Fitting an antibody to a charged protein surface

A surface crowded with charged side chains poses a hard chemical problem. Water already solvates those groups well, so a binder that covers them must repay the lost hydration with well-placed partners, while also finding nonpolar surface to bury. Our target is an Lrp/AsnC ligand binding domain-containing protein from Hoeflea, and the site spans two mostly polar helical stretches, nearby loops and part of a strand.

Target sequence: MTCVFVQLQCQPGKAYAVADKIYDREIVSELYSTSGEFDLMMKIYVPKDEDIGKYIHDNVLNIPGIARSLTTMTFTAF

Starting antibody Fv: VH: EVKLEESGGGLVQPGGSMKLSCVASGFAFSYKSMNWVRQSPEKGLDWVAEIKIKRKNSVTHYAESVKGRFTISRDDSKNSVYLQMNNLRPEDTGIYYCTPGKFKHGYWGQGTLVTVSA VL: DVVMTQTPLSLPVSLGDQASISCRSSQSLVDDDGFTYLHWFLQKPGQSPKLLIYKASNRFSGVPERFSGSGSGTDFTLKISRVEAEDLGVYFCSQTVQYPYTFGGGTKLEIK

Predicted structure:
């Protein structure tokens, strides 16, 4: 499993609806509402033999109400 | 490593009660729905119950054959899911597995045997 | 309820053969998110079921490339390109699109 962080900026008034859909997908290990440029921060584990970009697109980015996203790949856990 | 360990099975007379437990580790338990699935030679694999996560109000669903007799519950602080079984019948006999998630049934415990017999 | 029908019930093979197992559902397994919630499991003697393929065609982590899933709607196929001894056991399909979640009756893959 590869640890990936995804930040989401949601359309106005859509953050809770997007979060509910993320929970329905059962893909997160952690999900937070955040201040600043992004509305949501999520931690997910992607299977090692998956294309990470495709995985995030198919499981997260197709949710209605997302304006933009930022995916942060990880290398070493300290 | 994902681990699921079921316990609490055994021999019980018809009409009796039993509570199964499943302790999970190696994944984000509080973010996953949990299921009980049972297996017998006569019926094969047979879904029993599901409990959703707390943010979905821990909504439960049951197979018709167990509705009103079985109660699924969870304790996220202990990474545990439970199955309270009442008014047990011979047809409830089988190996009971716990498993997380709608499309993540890839992680199954080794199961706990429930035998309902006089 | 969604009825899951597997064929054949028993599939005798020689090692190295291609094997093909069918699963047919009484209703479409496509959910409102566009995904097909059909899964394949292998159960070896004395073991719990282990996931092979999820959402019709996705190999689970650690599953060899000789396993592939295909199909859509109501007709699904699991293929093993070259059967190895470790592939022997009972294969199940299941659906998780609607309650009650249901399983196929199983296909036993065994040596001729």
């Amino acid at each position: 499993m590869t640890c990936v962080f995804v930040q989401l900026q949601c359309q106005p008034g859509k953050a809770y609806a997007v979060a509910d859909k993320i929970y329905d997908r059962e893909i997160v290990s952690e999900l937070y509402s955040t201040s600043g440029e992004f509305d949501l921060m999520m931690k997910i584990y992607v299977p090692k033999d998956e294309d990470i970009g495709k995985y995030i697109h198919d499981n997260v980015l197709n949710i209605p109400g997302i304006a933009r996203s930022l995916t942060t790949m990880t290398f070493t856990a300290f | 490593e994902v681990k699921l360990e079921e316990s609490g099975g055994g021999l019980v007379q018809p009409g009796g009660s039993m509570k199964l437990s499943c302790v999970a580790s190696g994944f984000a338990f509080s973010y996953k729905s949990m299921n009980w699935v049972r297996q017998s030679p006569e019926k094969g694999l047979d879904w029993v119950a599901e409990i959703k996560i707390k943010r979905k109000n821990s909504v439960t669903h049951y197979a018709e054959s167990v509705k009103g007799r079985f109660t699924i519950s969870r304790d996220d602080s202990k990474n545990s899911v439970y199955l309270q079984m009442n008014n047990l019948r011979p047809e409830d006999t089988g190996i009971y597995y716990c498993t997380p998630g709608k499309f993540k049934h890839g992680y199954w415990g080794q199961g706990t045997l429930v035998t309902v017999s006089a | 309820d969604v009825v899951m029908t597997q064929t054949p019930l028993s599939l005798p093979v020689s090692l190295g053969d291609q094997a093909s197992i069918s699963c047919r559902s009484s209703q479409s397994l496509v959910d409102d998110d566009g995904f097909t919630y059909l899964h394949w499991f292998l159960q070896k003697p004395g073991q719990s079921p282990k996931l092979l393929i999820y959402k019709a065609s996705n190999r689970f982590s650690g599953v060899p490339e000789r396993f592939s899933g295909s199909g859509s709607g109501t007709d699904f196929t699991l293929k093993i390109s070259r059967v190895e001894a470790e592939d022997l056991g009972v294969y199940f399909c299941s659906q998780t699109v609607q309650y009650p979640y249901t399983f196929g009756g199983g296909t036993k893959l065994e040596i001729k």

All structures and effects on binding described here come from calculation, not experiment. Numbering runs sequentially along each chain and follows no antibody scheme. Binder residues carry the label VH or VL; all others belong to the target.

At the outset, VH CDR-H1 lies along target E26, V28 and S29, while CDR-H2 meets helical Y23 and D24. VH F103 rests against target R25, VL F35 touches D58, and VL Y54 hydrogen-bonds to E50. Each round is compared with the working design, the best one so far.

Round 1 introduces VH S33F/R55K, which is predicted to stabilize the complex. In CDR-H1, VH S33 hydrogen-bonds to target E26 through both backbone and side chain. Phenylalanine keeps the backbone bond and lays its ring against the glutamate, so buried surface may more than repay the lost hydroxyl. VH K55, in CDR-H2, touches target Y23 as arginine did. Neither mutation is tested alone, and both enter the working design.

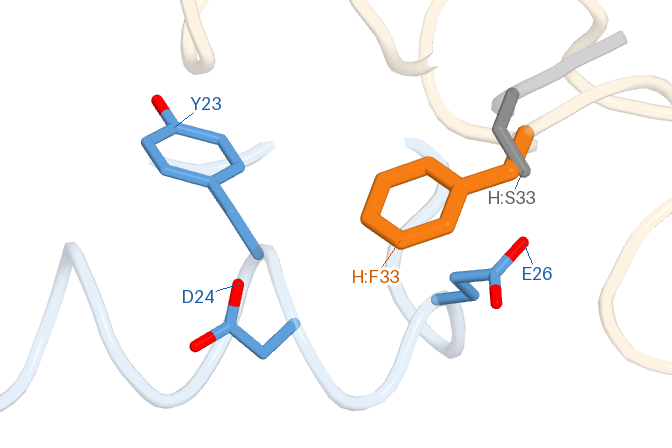
VH S33F beside target Y23, D24 and E26, with the old side chain gray, the new one orange and target residues blue. The close-ups each come from a single predicted structure, whose polar contacts are dashed; the text counts only contacts that most of the models share.

In round 2, VH Y31H/F33G/K55R/H105P is expected to reduce affinity sharply. The variant cannot be placed reliably, so we know only the earlier contacts. VH Y31 spans target Y23 and V28 through E30, VH K55 meets Y23, and VH F33 and H105 both touch and hydrogen-bond to E26. Glycine and proline may undermine that hold on E26 and alter the loops' shapes.

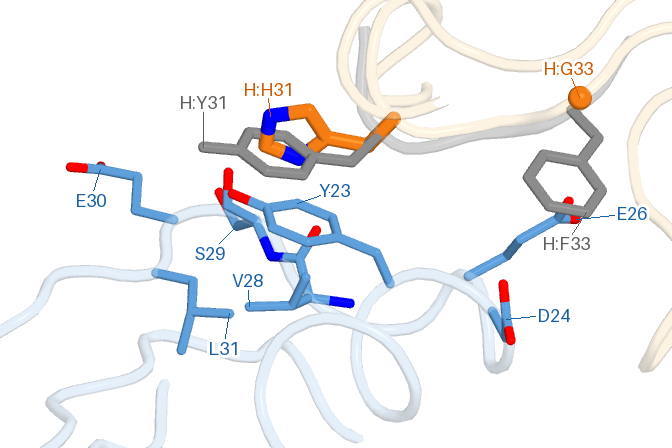
VH Y31H/F33G with target Y23, D24, E26 and V28 through L31.

Round 3 pairs VH K56R with VL S61N and is predicted to destabilize the complex. VH K56, in CDR-H2, forms salt bridges with target D20 and D24, whereas VL S61, in CDR-L2, only grazes P47 and D49. Arginine preserves the charge but spreads it over a broader group, which may fit the aspartates less well. With no dependable model of the variant, either mutation could be responsible.

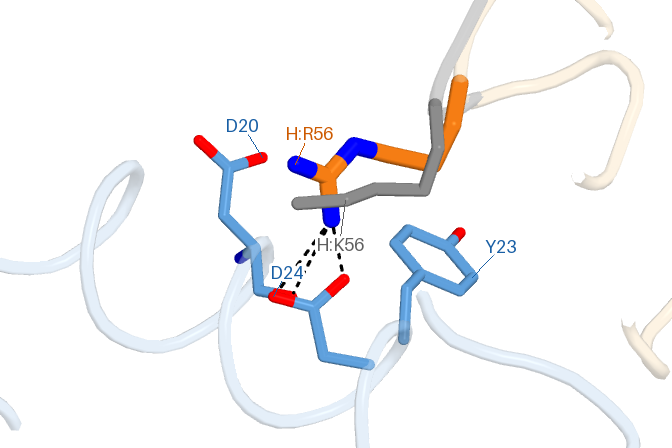
VH K56R near target D20, Y23 and D24.

Round 4 combines VH Y31K/K55E/K104H with VL Y37L, and affinity is expected to rise. VH K31 retains contact with target Y23 and S29, though not with V28 or E30. VH E55 still lies against Y23 despite its reversed charge. In CDR-H3, VH H104 gives up the lysine's hydrogen bond to the R25 backbone, and VL position 37 has no lasting contact before or after.

The notable gain lies elsewhere: the unchanged VL D33, in CDR-L1, now forms salt bridges with target K21 and R25. The mutations may together let this aspartate settle against the basic part of the helix. All four are carried forward.

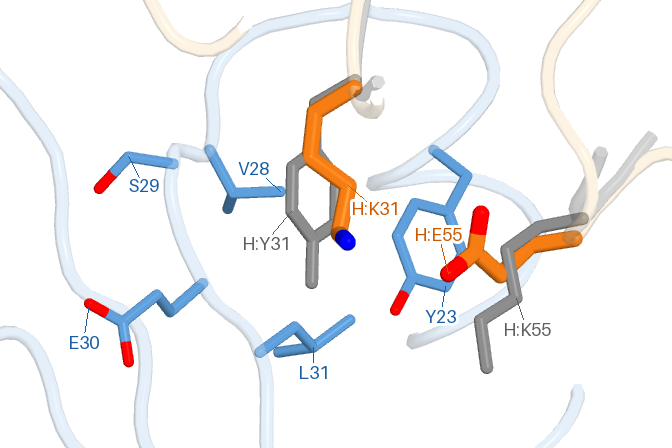
VH Y31K/K55E with target Y23 and V28 through L31.

For round 5, VH I53L/K102D, the prediction is a less stable complex. Leucine at VH 53 touches target Y23 just as isoleucine does. In CDR-H3, however, VH K102 donates a backbone hydrogen bond to E26, and aspartate instead brings a negative charge close to that glutamate. VH F103 also loses contact with R25. Repulsion is a plausible cause, although the leucine may contribute.

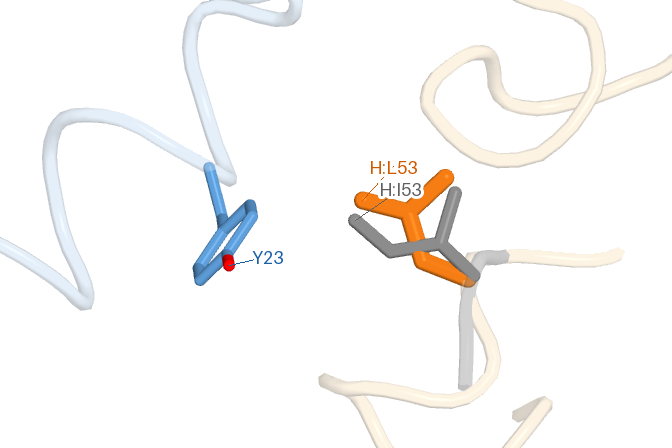
VH I53L next to target Y23.

A large drop in affinity is expected in round 6, from VH K32R/I53P with VL D33E/F35N. In the working design, VH K32 hydrogen-bonds to the target E26 backbone, VH I53 meets Y23, VL D33 pairs with K21 and R25, and VL F35 leans on R25. The variant's placement is uncertain. Its charges are conserved, but longer side chains may misplace them, while proline constrains CDR-H2 and asparagine removes an aromatic face.

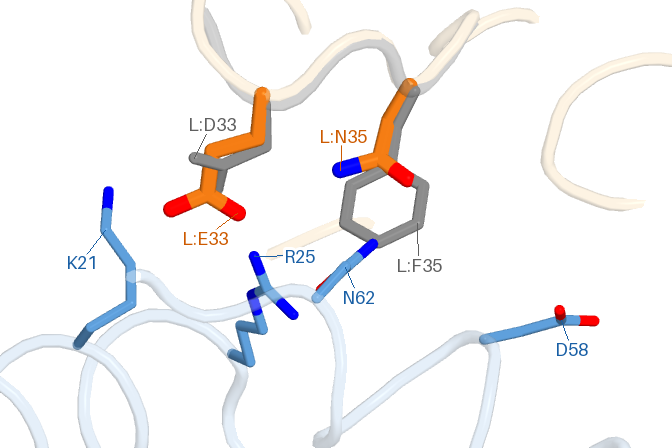
VL D33E/F35N, with the variant overlaid on the earlier pose, near target K21, R25, D58 and N62.

Round 7 brings VL N58K/Y99T, which is expected to enhance affinity. Neither original residue holds a persistent contact. The new VL K58, in CDR-L2, forms a salt bridge with helical target D58, though it also approaches the like-charged K54, and VL G62 loses a backbone hydrogen bond to D49. The new ion pair probably outweighs these costs. VL T99, in CDR-L3, makes no lasting contact but could act indirectly. Both mutations join the working design.

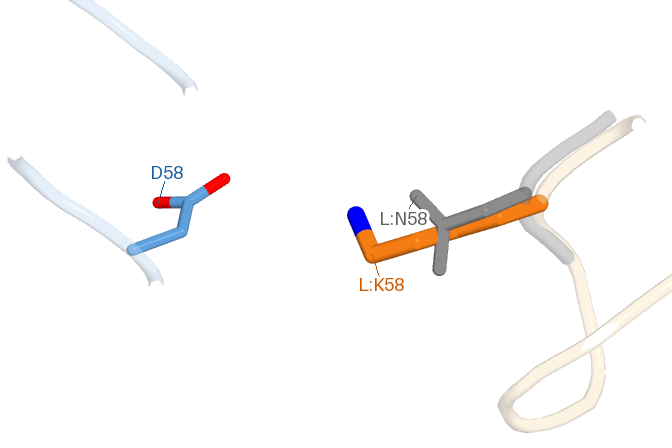
VL N58K beside target D58.

With VL F35M/S61D in round 8, the complex is predicted to lose stability. VL F35 lies against target R25, whereas methionine only brushes it; a flat ring generally suits an arginine better than a flexible chain does. VL S61 by now hydrogen-bonds to the loop residue D49. Aspartate touches P47 but exchanges that bond for a neighboring like charge. Both mutations offer plausible reasons for the loss.

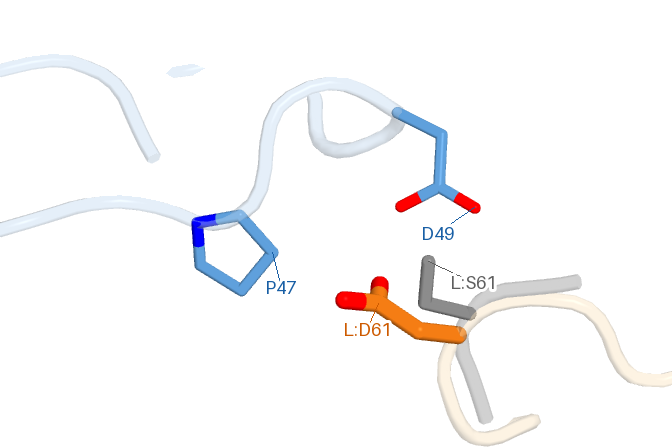
VL S61D with target P47 and D49.

Round 9, VH F33S/E55R, restores two starting residues and is expected to reduce affinity. Serine regains its side-chain hydrogen bond to target E26, but the ring's packing disappears, and VH K31 loses the contact it has since made with V28. VH R55 still touches Y23. As in round 1, covering E26 may be worth more than an extra hydrogen bond, but position 55 again changes too.

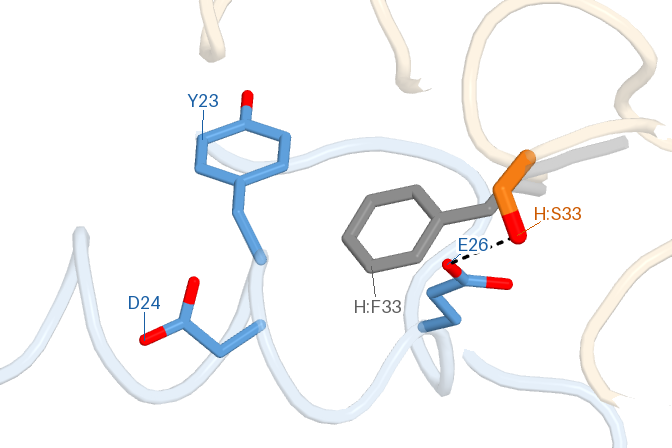
VH F33S with target Y23, D24 and E26.

In round 10, VH E55I with VL D33W is predicted to destabilize the complex greatly. No trustworthy binding geometry emerges. Isoleucine replaces a glutamate lying against target Y23, and tryptophan replaces the aspartate that pairs with K21 and R25. An indole cannot supply those salt bridges, which makes it the likelier culprit.

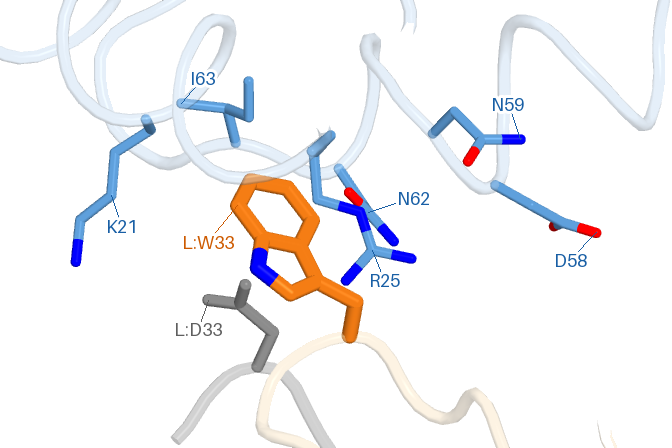
VL D33W near target K21, R25, D58, N59, N62 and I63.

Round 11 tests VH K31Q/F33K, and the expected affinity falls. The binder shifts on the target. VH Q31 leaves Y23, V28 and S29 to touch E30 and hydrogen-bond to the L31 backbone. VH K33 loses the backbone bond to E26 and only skims E26 and Y23.

Neighbors rearrange as well. VH K32 moves its hydrogen bond from the E26 backbone to that of V28, VH K102 bonds to the D24 backbone, and VH K56 meets Y23, while VH A28 and E55 lose their contacts. The new interactions apparently do not repay the old, and a lysine near a glutamate does not guarantee a salt bridge.

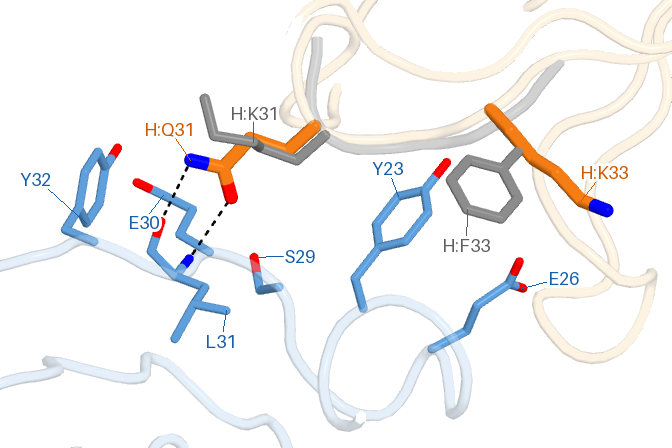
VH K31Q/F33K, with the old binder overlaid on the new pose, near target Y23, E26 and S29 through Y32.

Round 12 makes VH A28S/F33G/I53S/E55R, for which a much less stable complex is predicted. The original residues contact target S29 through VH A28, E26 through VH F33, and Y23 through VH I53 and E55. The variant's pose is unresolved, but stripping nonpolar surface from both CDR-H1 and CDR-H2 could well account for the result.

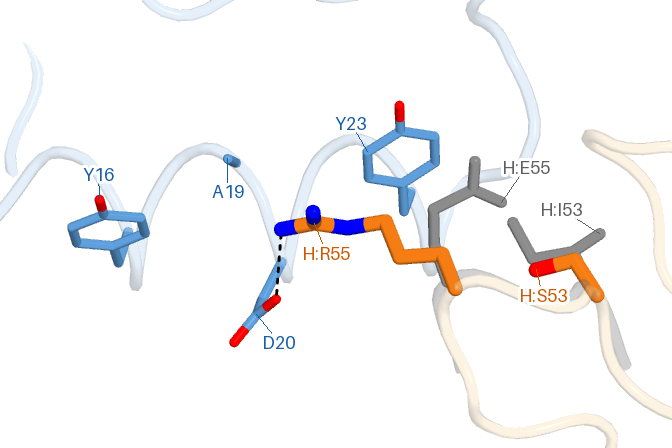
VH E55R/I53S near target Y16, A19, D20 and Y23.

Round 13 takes just VH F33G/E55R, and this too is expected to reduce affinity sharply. Glycine keeps the backbone hydrogen bond to target E26 but has no side chain to cover it. VH H105 gains contact with E26, and VH R55 stays against Y23. This variant differs from the milder round 9 only by glycine in place of serine, so the backbone bond alone appears insufficient at VH 33.

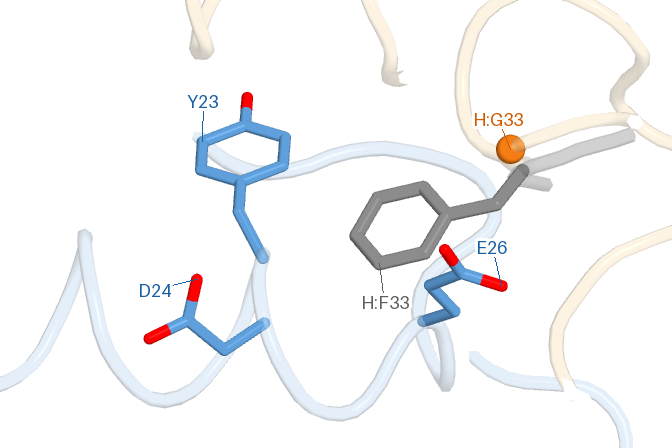
VH F33G with target Y23, D24 and E26.

VH K31V with VL D33W, in round 14, is predicted to destabilize the complex severely. Valine touches target V28 but lacks the lysine's reach to Y23 and S29. Tryptophan lies against K21 and R25 and extends to I63, yet the salt bridges are gone. Together with round 10, this suggests that bulk cannot substitute for negative charge here, although tryptophan is never tested alone.

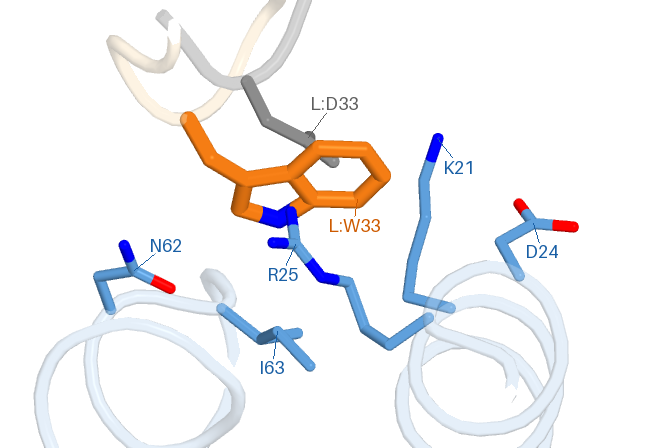
VL D33W with target K21, D24, R25, N62 and I63.

In round 15, VH K31H/F33R is expected to reduce affinity greatly. Histidine keeps the contacts with target Y23, V28 and S29 and adds a hydrogen bond to the S29 backbone. Arginine keeps the packing and backbone bond at E26 and adds a salt bridge. These contacts do not explain the outcome. The cost of taking polar groups out of water is one possibility.

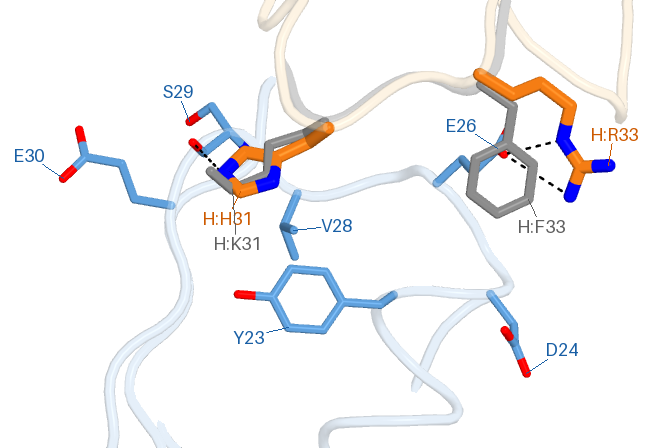
VH K31H/F33R with target Y23, D24, E26 and V28 through E30.

Round 16 joins VH I53S/E55K/H105R to VL F35P, with a large predicted loss of stability. Beforehand, VH I53 and E55 lie against target Y23, VH H105 grazes E26, and VL F35 rests on R25. No clear pose is found afterward. Serine and proline remove nonpolar bulk beside both helical residues, and proline may also distort CDR-L1.

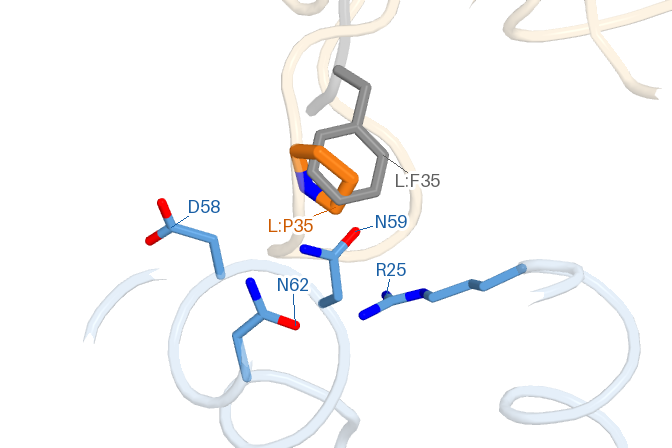
VL F35P near target R25, D58, N59 and N62.

Round 17 combines VH I53N/K56S with VL Y54F/S61G, and much weaker binding is expected. The variant cannot be positioned with confidence, but the chemistry it removes is clear. Asparagine puts a polar group where VH I53 meets target Y23, and serine cannot maintain the salt bridges to D20 and D24. The framework residue VL Y54 and the loop residue VL S61 lose the hydroxyls that bond to E50 and D49, respectively.

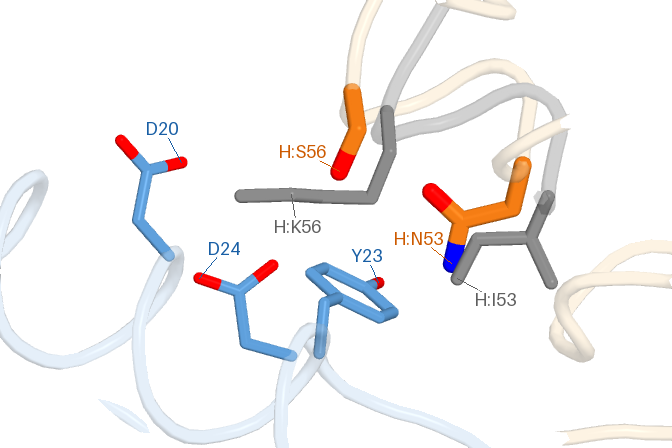
VH K56S/I53N near target D20, Y23 and D24.

The best design overall is the one from round 7, carrying VH Y31K/S33F/R55E/K104H and VL Y37L/N58K/Y99T relative to the start. It is predicted to form a much more stable complex than the starting Fv, and its modelled interface is moderately confident.

Final design: VH: EVKLEESGGGLVQPGGSMKLSCVASGFAFSKKFMNWVRQSPEKGLDWVAEIKIKEKNSVTHYAESVKGRFTISRDDSKNSVYLQMNNLRPEDTGIYYCTPGKFHHGYWGQGTLVTVSA VL: DVVMTQTPLSLPVSLGDQASISCRSSQSLVDDDGFTLLHWFLQKPGQSPKLLIYKASKRFSGVPERFSGSGSGTDFTLKISRVEAEDLGVYFCSQTVQTPYTFGGGTKLEIK

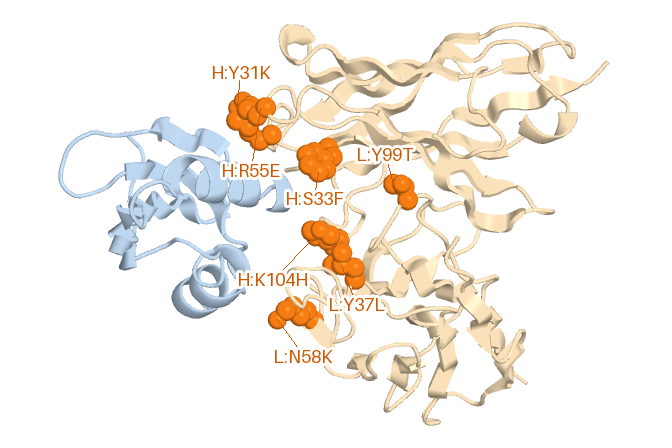
The whole final complex, with the target pale blue, the binder pale orange and side chains that differ from the start as orange spheres.

What does this target want? The predictions favor charges matched to each patch of its helices: lysine at VH 56 for target D20 and D24, aspartate at VL 33 for K21 and R25, and lysine at VL 58 for D58. They favor packing in between, with phenylalanine at VH 33 against E26, phenylalanine at VL 35 against R25, and isoleucine at VH 53 against Y23. VH E55 also meets Y23, VH K31 reaches across Y23, V28 and S29, and VH A28 touches S29. Hydrogen bonds complete the interface, from VH K32 and the VH 33 backbone to E26, and from VL Y54, K55 and S61 to E50, N59 and D49, respectively.

The predictions disfavor new acidic residues beside target E26 or D49, glycine or a positive charge at VH 33, tryptophan at VL 33, and small polar residues or proline at the packing positions. Because every round changes several residues, these preferences remain inferences about individual positions. Taken together, they favor preserving the existing salt bridges and the nonpolar contacts around them over simply adding more polar contacts.